Designing a small binder for archaeal Spt5

This site on the archaeal transcription elongation factor Spt5 posed a mixed chemical problem. It offered a beta strand with backbone groups available for hydrogen bonding, flanked by helices on which greasy side chains lay among glutamates. A binder had to cover the nonpolar surface without leaving polar groups stranded away from water. All structures and binding effects described here came from computation, and none was measured.

The target sequence was: MLFIIKVTTNKEEKAMEMIEDRVVKKGLNVYAIARPHGLRGYIILEAAERESAEEAAFNLPYVKGIIGKTVTYEEIKNMIEPKIEDIKIEVGDIVEMIGQTFKGEKAKVTRIDKQKGEVVVSLLGASVPIPVTVKIDNIKVIRREEKEEEKEEEAKDSKSLGDELSEEFQ

The starting design, a 65-residue minibinder, was: GKYLYNPRAEIYFRDGKEPRRFRADEVIYDRKSLFVRARAGGTTVLIRKENLVLPPDALALLLAQ

A model of the two together, with the target as the first chain:
Amino acid sequence: MLFIIKVTTNKEEKAMEMIEDRVVKKGLNVYAIARPHGLRGYIILEAAERESAEEAAFNLPYVKGIIGKTVTYEEIKNMIEPKIEDIKIEVGDIVEMIGQTFKGEKAKVTRIDKQKGEVVVSLLGASVPIPVTVKIDNIKVIRREEKEEEKEEEAKDSKSLGDELSEEFQ
Amino acid sequence: GKYLYNPRAEIYFRDGKEPRRFRADEVIYDRKSLFVRARAGGTTVLIRKENLVLPPDALALLLAQ
């Protein structure tokens, strides 16, 4: 069962830690705790039954309460799973290959095809520039001085959880 | 804690029988902890180790740490 827990805005990570500690100490049947991207003041908790979720969240700092309605994964997946369009990658980025092919190799992004979710990279360990086309899911950006990390917290505006089935998350 | 960057992790929620794919930018795994912490795209997930699905090679590397 998936529950939504109201918490103090901007204290979501601390509330998760407090709940985690209680779950461990009391051996509660809580399977997952999640902070959705772009939704402030709420976290998601998966438990075997409502009683476990209520005990996990009872009388803790930063935890305001459990919302009475449970949710399904399909209702929250857009807030949990990142979209390929929201993955920030730019030409010139240094990436690490994390797919089975070329795993661990470093490369430079030379071209991006957002429609196919692919990038063309040039392997840095090769004596000649060899272009390789890979899925964006199979790379990680490892070299970037990021200026936008602060902006991600402000990029989303308010919306009702129950009203938005296709909200974009970063 | 110990961690493994960018694993091809699939998160399995007990509410559904299908694995829920979650590609993490950062995973923190400690053999003594009940939960694994994964982060992706500003989302943070704590999930029980028995509910985390990894490819066999990634799982072997994680357990060897």
């Amino acid at each position: 069962m998936l529950f939504i827990i109201k918490v103090t805005t901007n204290k979501e990570e601390k509330a998760m830690e407090m709940i985690e500690d209680r779950v461990v100490k009391k051996g509660l049947n809580v399977y997952a705790i999640a902070r959705p991207h772009g939704l402030r003041g709420y976290i998601i908790l998966e438990a075997a039954e409502r009683e476990s979720a209520e005990e996990a969240a009872f009388n803790l700092p930063y935890v305001k309460g459990i919302i009475g309605k449970t949710v399904t994964y399909e209702e929250i997946k857009n807030m949990i799973e990142p979209k390929i369009e929201d993955i920030k990658i730019e030409v010139g980025d240094i990436v690490e290959m994390i797919g089975q092919t070329f795993k661990g190799e470093k490369a430079k992004v030379t071209r991006i095809d957002k429609q196919k979710g692919e990038v063309v990279v040039s392997l840095l360990g090769a004596s000649v520039p060899i272009p390789v086309t890979v899925k964006i899911d199979n790379i990680k950006v490892i070299r970037r001085e990021e200026k936008e990390e602060e902006k991600e917290e402000e990029a989303k505006d308010s919306k009702s959880l129950g009203d938005e089935l296709s909200e974009e998350f970063q | 804690g110990k961690y493994l960057y960018n694993p091809r992790a699939e998160i399995y929620f007990r509410d559904g029988k299908e694995p829920r794919r979650f590609r993490a930018d950062e995973v923190i795994y400690d053999r003594k902890s009940l939960f694994v912490r994964a982060r992706a795209g500003g989302t943070t997930v704590l999930i029980r180790k028995e509910n985390l699905v990894l490819p066999p090679d990634a799982l072997a590397l994680l357990l060897a740490q």

In the starting model, the binder's fourth strand paired with the target strand, binder Thr44, Leu46 and Arg48 making backbone hydrogen bonds to target Arg35, Ile33 and Tyr31. Each round changed the binder and compared the result with the working design, the best one so far.

The first round combined Tyr5Glu, Asn6Ser and Arg21Val, and predicted binding was weaker. These strand positions had at most grazed the target, and their replacements made no steady contact. The binder shifted and its Arg23 lost a hydrogen bond and packing with target Asp137, so the harm may have been indirect. The starting design was retained.

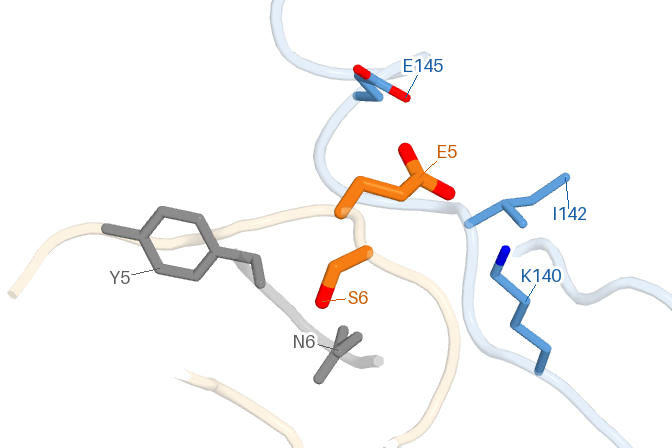
Tyr5Glu and Asn6Ser near target Lys140, Ile142 and Glu145, with the old binder laid onto the new pose; old side chains are gray, new ones orange and target residues blue. Each close-up shows one of several predicted models, with close polar atoms joined by dashes; the discussion ignores those that don't recur across predictions.

Round two, Arg14Tyr with Leu34Ala, was also predicted to impair binding and was dropped. Tyrosine kept the binder loop's backbone hydrogen bond to target Glu46 but lost arginine's packing against target Tyr31. In another loop, the small alanine hardly reached target Val24, which leucine had covered. Either loss could have mattered.

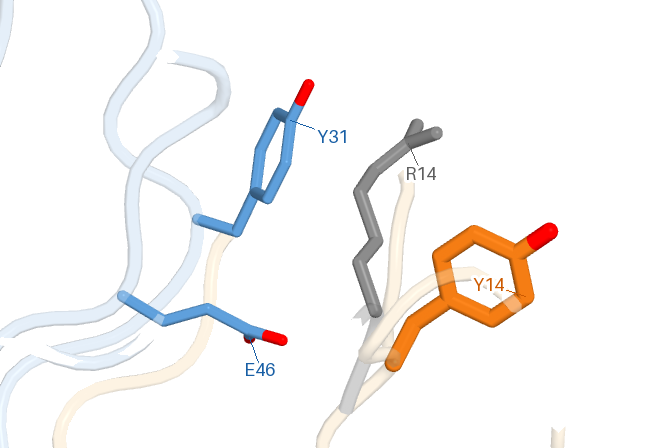
Arg14Tyr beside target Tyr31 and Glu46.

Arg20Glu and Asn51Pro, in round three, were computed to be highly unfavorable and were discarded. No reliable bound arrangement emerged. Binder Arg20, on the second strand, had rested against target Tyr73, while Asn51 only brushed target Tyr31. A new negative charge near target glutamates might have been repelled, or proline might have strained its loop.

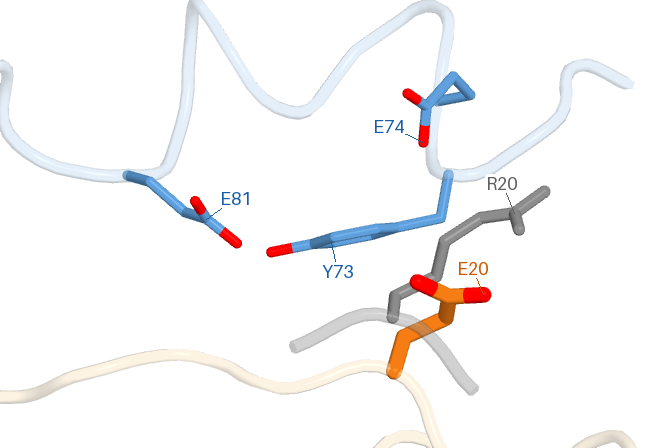
Arg20Glu with target Tyr73, Glu74 and Glu81.

Round four introduced Asp15Glu and Thr43Asn, and predicted binding was stronger. The longer glutamate preserved its loop's backbone hydrogen bond to target Glu46, packed against target Leu2 and Thr72, and hydrogen bonded to the backbone of target Tyr73. On the fourth strand, asparagine kept threonine's bonds to the backbone of target His37 and Ile80, added one to Met79 and packed against Pro36. Extra reach plausibly helped at either position. Both changes entered the working design.

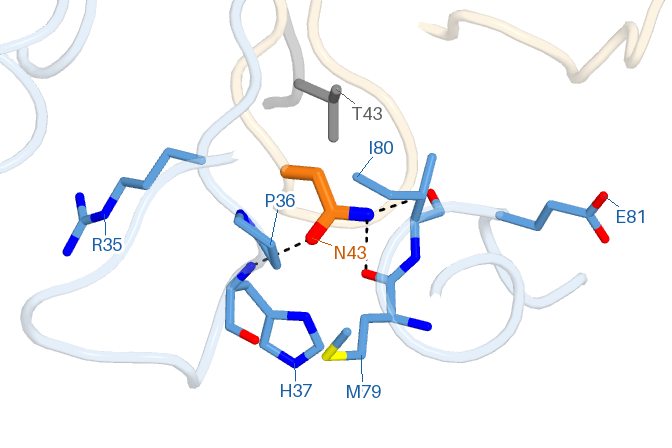
Thr43Asn among target Arg35, Pro36, His37, Met79, Ile80 and Glu81.

In round five, Phe13Leu made predicted binding much weaker and was rejected. The binder's loop phenylalanine had nestled among target Leu2, Ala32, Glu46, Tyr73 and Ile80, whereas leucine merely grazed Glu46. Neighboring binder Arg14 and Glu15 lost contacts too. The broad, flat ring apparently filled this hollow and steadied the loop in a way that a smaller, branched side chain could not.

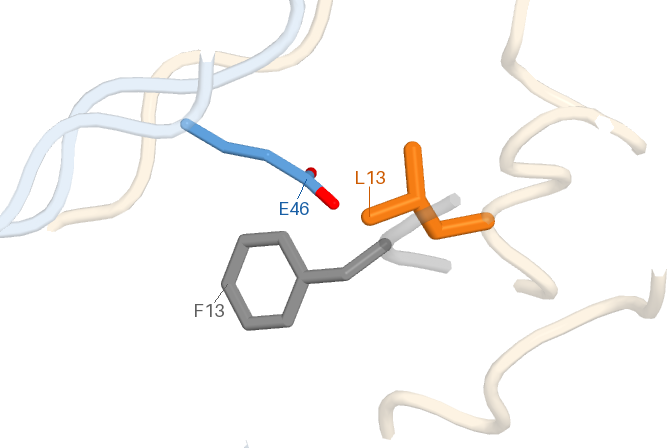
Phe13Leu near target Glu46, with the old binder laid onto the new pose.

Round six tried Phe13Asn, Arg14Tyr and Thr44Ile, which were predicted to impair binding severely and were set aside. Asparagine all but vacated the phenylalanine's hollow, and tyrosine made no lasting contact. Isoleucine maintained the strand pairing but lacked the hydroxyl that had hydrogen bonded to target Glu13. Losing the ring was a likely contributor, though the effects could not be separated.

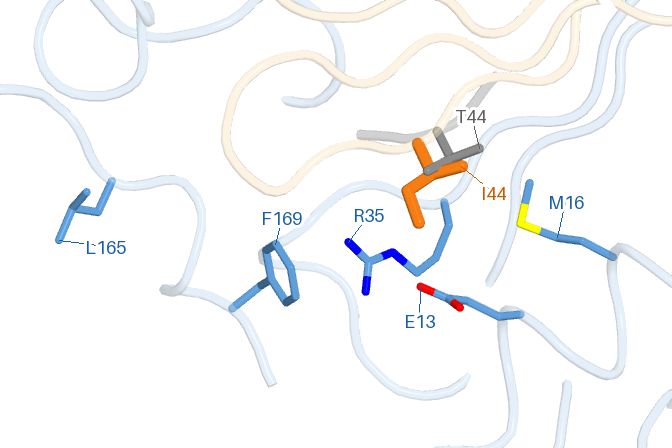
Thr44Ile with target Glu13, Met16, Arg35, Leu165 and Phe169.

Pro7Val with Phe13Leu, in round seven, was computed to be very unfavorable and was not kept. Neither residue at position 7, on the first strand, held a contact with the target. Leucine reached target Glu46 and Tyr73 but not Leu2, Ala32 or Ile80, again suggesting an underfilled hollow.

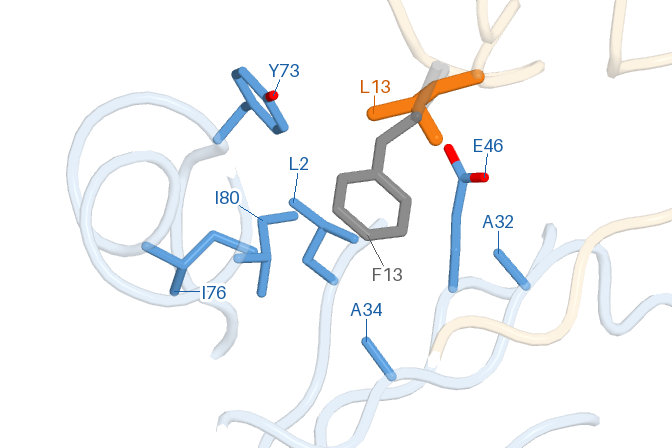
Phe13Leu amid target Leu2, Ala32, Ala34, Glu46, Tyr73, Ile76 and Ile80.

Round eight tested Arg14Tyr alone; predicted binding was far weaker, and arginine stayed. Tyrosine retained both the packing on target Tyr31 and the backbone bond to target Glu46, so the local contacts did not explain the result. The binder did move, however, its Arg20 losing a salt bridge to target Glu74 and its Phe22 leaving target Tyr73 and Pro82.

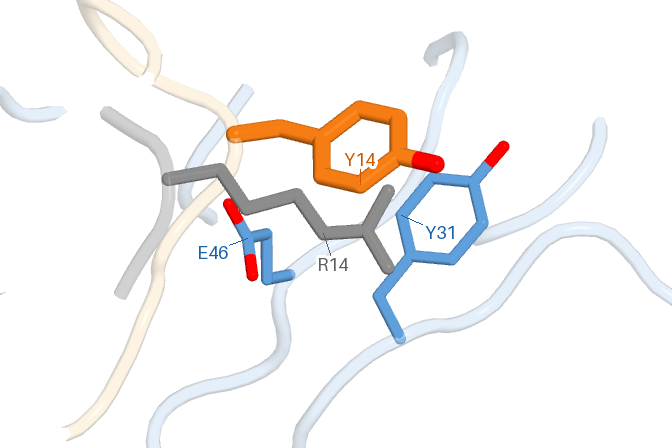
Arg14Tyr next to target Tyr31 and Glu46.

Phe35His, in round nine, was predicted to impair binding greatly and was abandoned. From the binder's third strand, phenylalanine had pressed against target Glu20, Val23 and Val30. Histidine touched them only lightly, and binder Leu34 slipped off target Val24. A smaller, more polar ring was probably a poor match for this valine-rich surface.

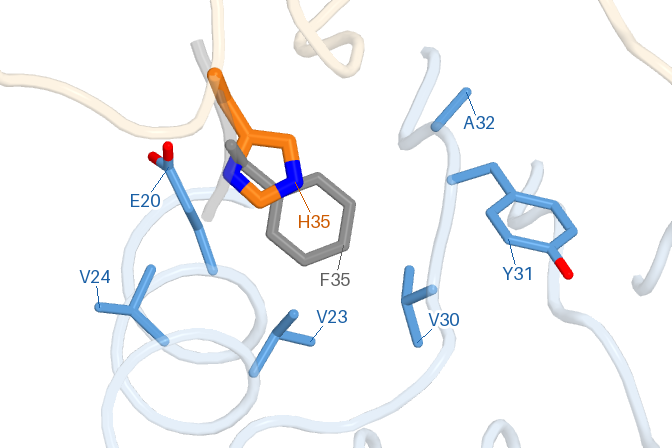
Phe35His with target Glu20, Val23, Val24, Val30, Tyr31 and Ala32.

Round ten brought Phe13Leu, Arg23Glu and Ala38Val, a set computed to be strongly unfavorable and left behind. Of the phenylalanine's partners, leucine kept only target Tyr73. Reversing the charge at position 23 removed a salt bridge to target Asp137, while position 38 stayed clear of the target. Phe13Leu had already been costly alone, so the price of the lost salt bridge was uncertain.

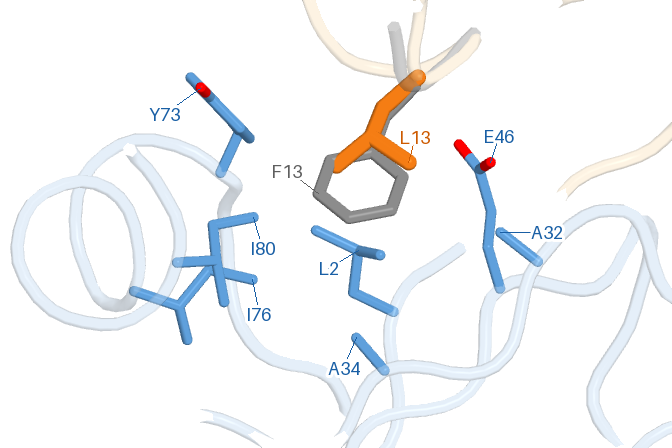
Phe13Leu with target Leu2, Ala32, Ala34, Glu46, Tyr73, Ile76 and Ile80.

With Phe13Leu and Gly16Ala in round eleven, predicted binding was again much weaker, and the working design stood. Position 16 made no steady contact before or after, and leucine packed only on target Glu46 and Tyr73. A less flexible neighbor in the loop evidently did not compensate for the missing ring.

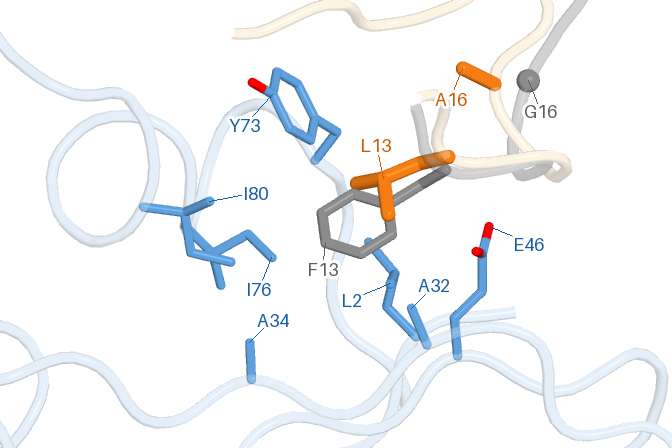
Phe13Leu and Gly16Ala near target Leu2, Ala32, Ala34, Glu46, Tyr73, Ile76 and Ile80.

Round twelve joined Pro7Val, Lys32Arg and Leu61Arg, and these were predicted to improve binding. Val7 and the helical Arg61 made no steady target contact, and the loop's Arg32 just brushed target Val24. As the binder resettled, its Glu15 gained packing and a hydrogen bond with target Met1 but approached the like charge of target Glu46, while its Arg8 lost contacts. These exchanges did not clearly explain the gain. All three changes were carried forward.

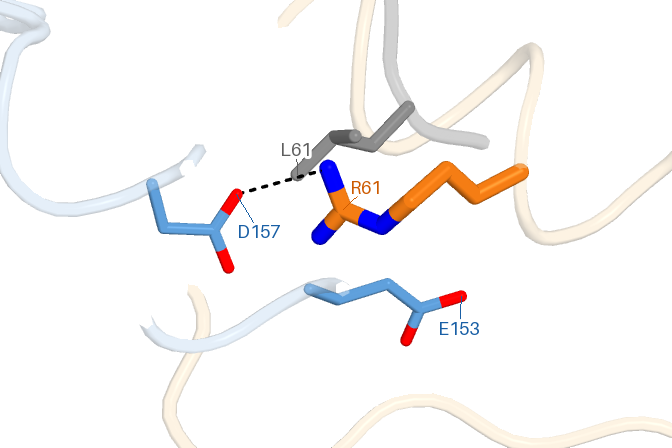
Leu61Arg with target Glu153 and Asp157.

Phe22Trp, Asn43Gln and Leu52Asp, in round thirteen, were computed to be highly unfavorable and were rejected. The complex could not be modelled with confidence. Binder Phe22 had packed on target Pro82 and Asn43 had bonded to the backbone of target His37, so larger replacements may not have fitted. Leu52 had no steady target contact, but a charge there might have disturbed the binder's own fold.

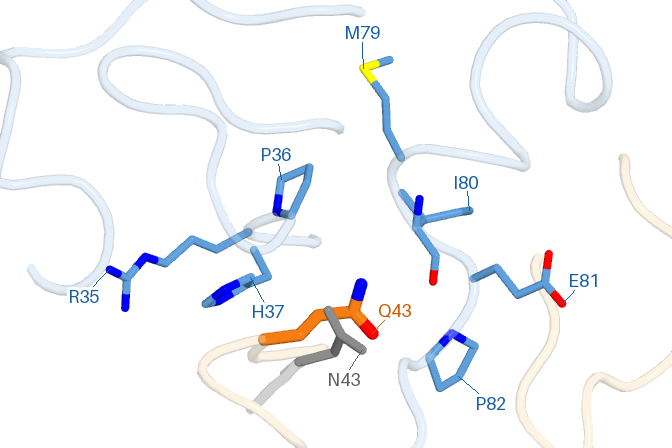
Asn43Gln among target Arg35, Pro36, His37, Met79, Ile80, Glu81 and Pro82.

Round fourteen paired Ser33Ala with Glu50Met, giving weaker predicted binding, and neither was kept. Alanine removed the loop hydroxyl that had hydrogen bonded to target Glu20, while position 50 remained out of contact. The lost bond was the simplest explanation, although binder Phe35 and Arg48 also gave up contacts.

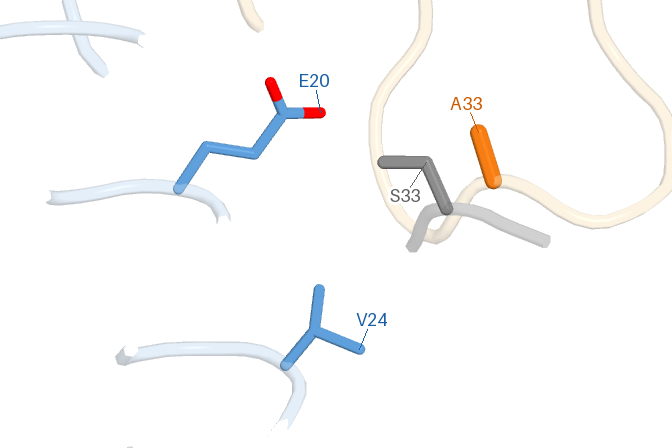
Ser33Ala beside target Glu20 and Val24.

In round fifteen, Leu46Tyr and Ile47Phe were predicted to impair binding sharply and were discarded. Tyrosine kept the backbone bond to target Ile33 and still touched target Met16 and Glu20, but traded packing on Ile33 for Glu17. Phenylalanine, like isoleucine, only skimmed target Tyr31 and Ala32. Binder Thr44 lost its packing, suggesting that the added bulk displaced the pairing strand.

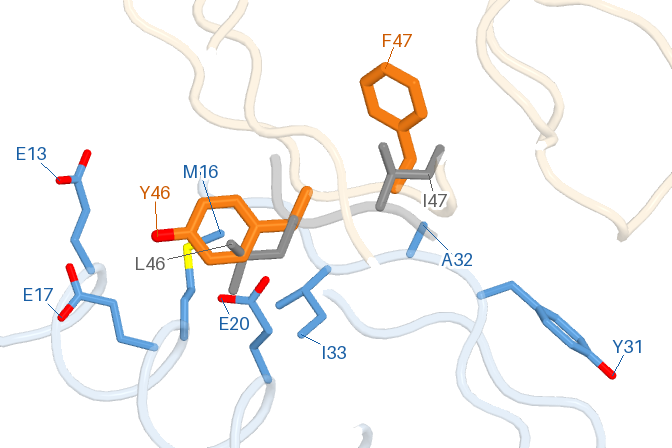
Leu46Tyr and Ile47Phe with target Glu13, Met16, Glu17, Glu20, Tyr31, Ala32 and Ile33.

Leu34Ile, in round sixteen, was computed to be favorable and was adopted. Leucine had packed on target Val24, whereas isoleucine only lightly touched target Val23 and Val24, and binder Phe35 lost its Val24 packing. The contacts did not account for the gain; branching nearer the backbone may have suited the loop's shape.

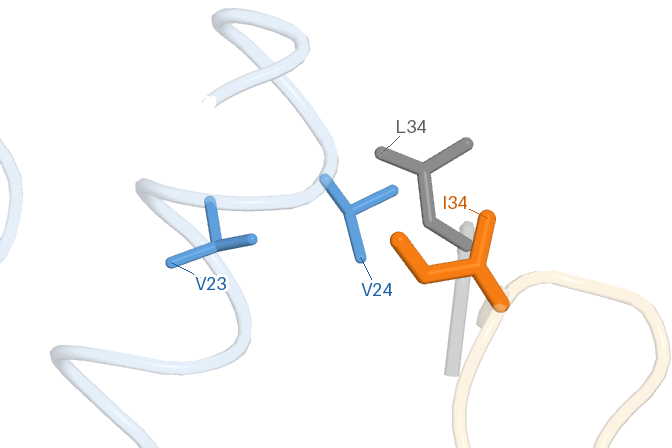
Leu34Ile beside target Val23 and Val24.

The best design overall carried Pro7Val, Asp15Glu, Lys32Arg, Leu34Ile, Thr43Asn and Leu61Arg. Its modelled interface was confident, and its predicted binding was much stronger than at the start.

Its sequence was: GKYLYNVRAEIYFREGKEPRRFRADEVIYDRRSIFVRARAGGNTVLIRKENLVLPPDALARLLAQ

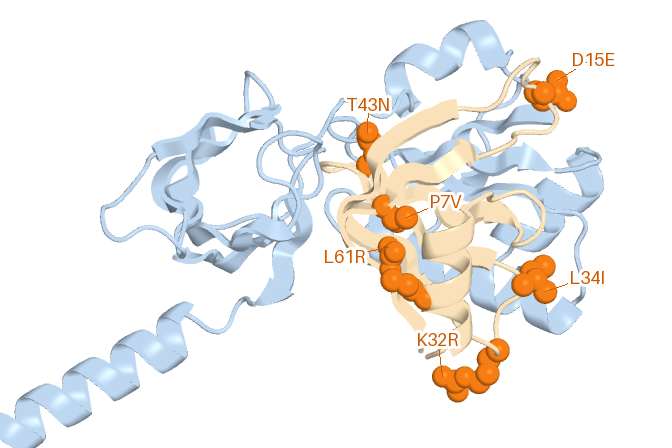
The whole final complex, with the target pale blue, the binder pale orange and side chains that differ from the start as orange spheres.

The predictions favored a binder that paired with the target strand through Thr44, Leu46 and Arg48, with phenylalanine at position 13 in the hollow by target Tyr73 and at position 35 against target Val23 and Val30. Arginine was preferred to tyrosine at binder position 14, and isoleucine to leucine at 34. Evidence from combined changes also supported binder Glu15 and Asn43 reaching target backbone groups, hydroxyls at 33 and 44 facing target Glu20 and Glu13, and arginine at 20 and 23. The predictions argued most clearly against smaller or more polar replacements for Phe13 and Phe35 and, less conclusively, against acids at 20 and 23 or extra bulk on the pairing strand.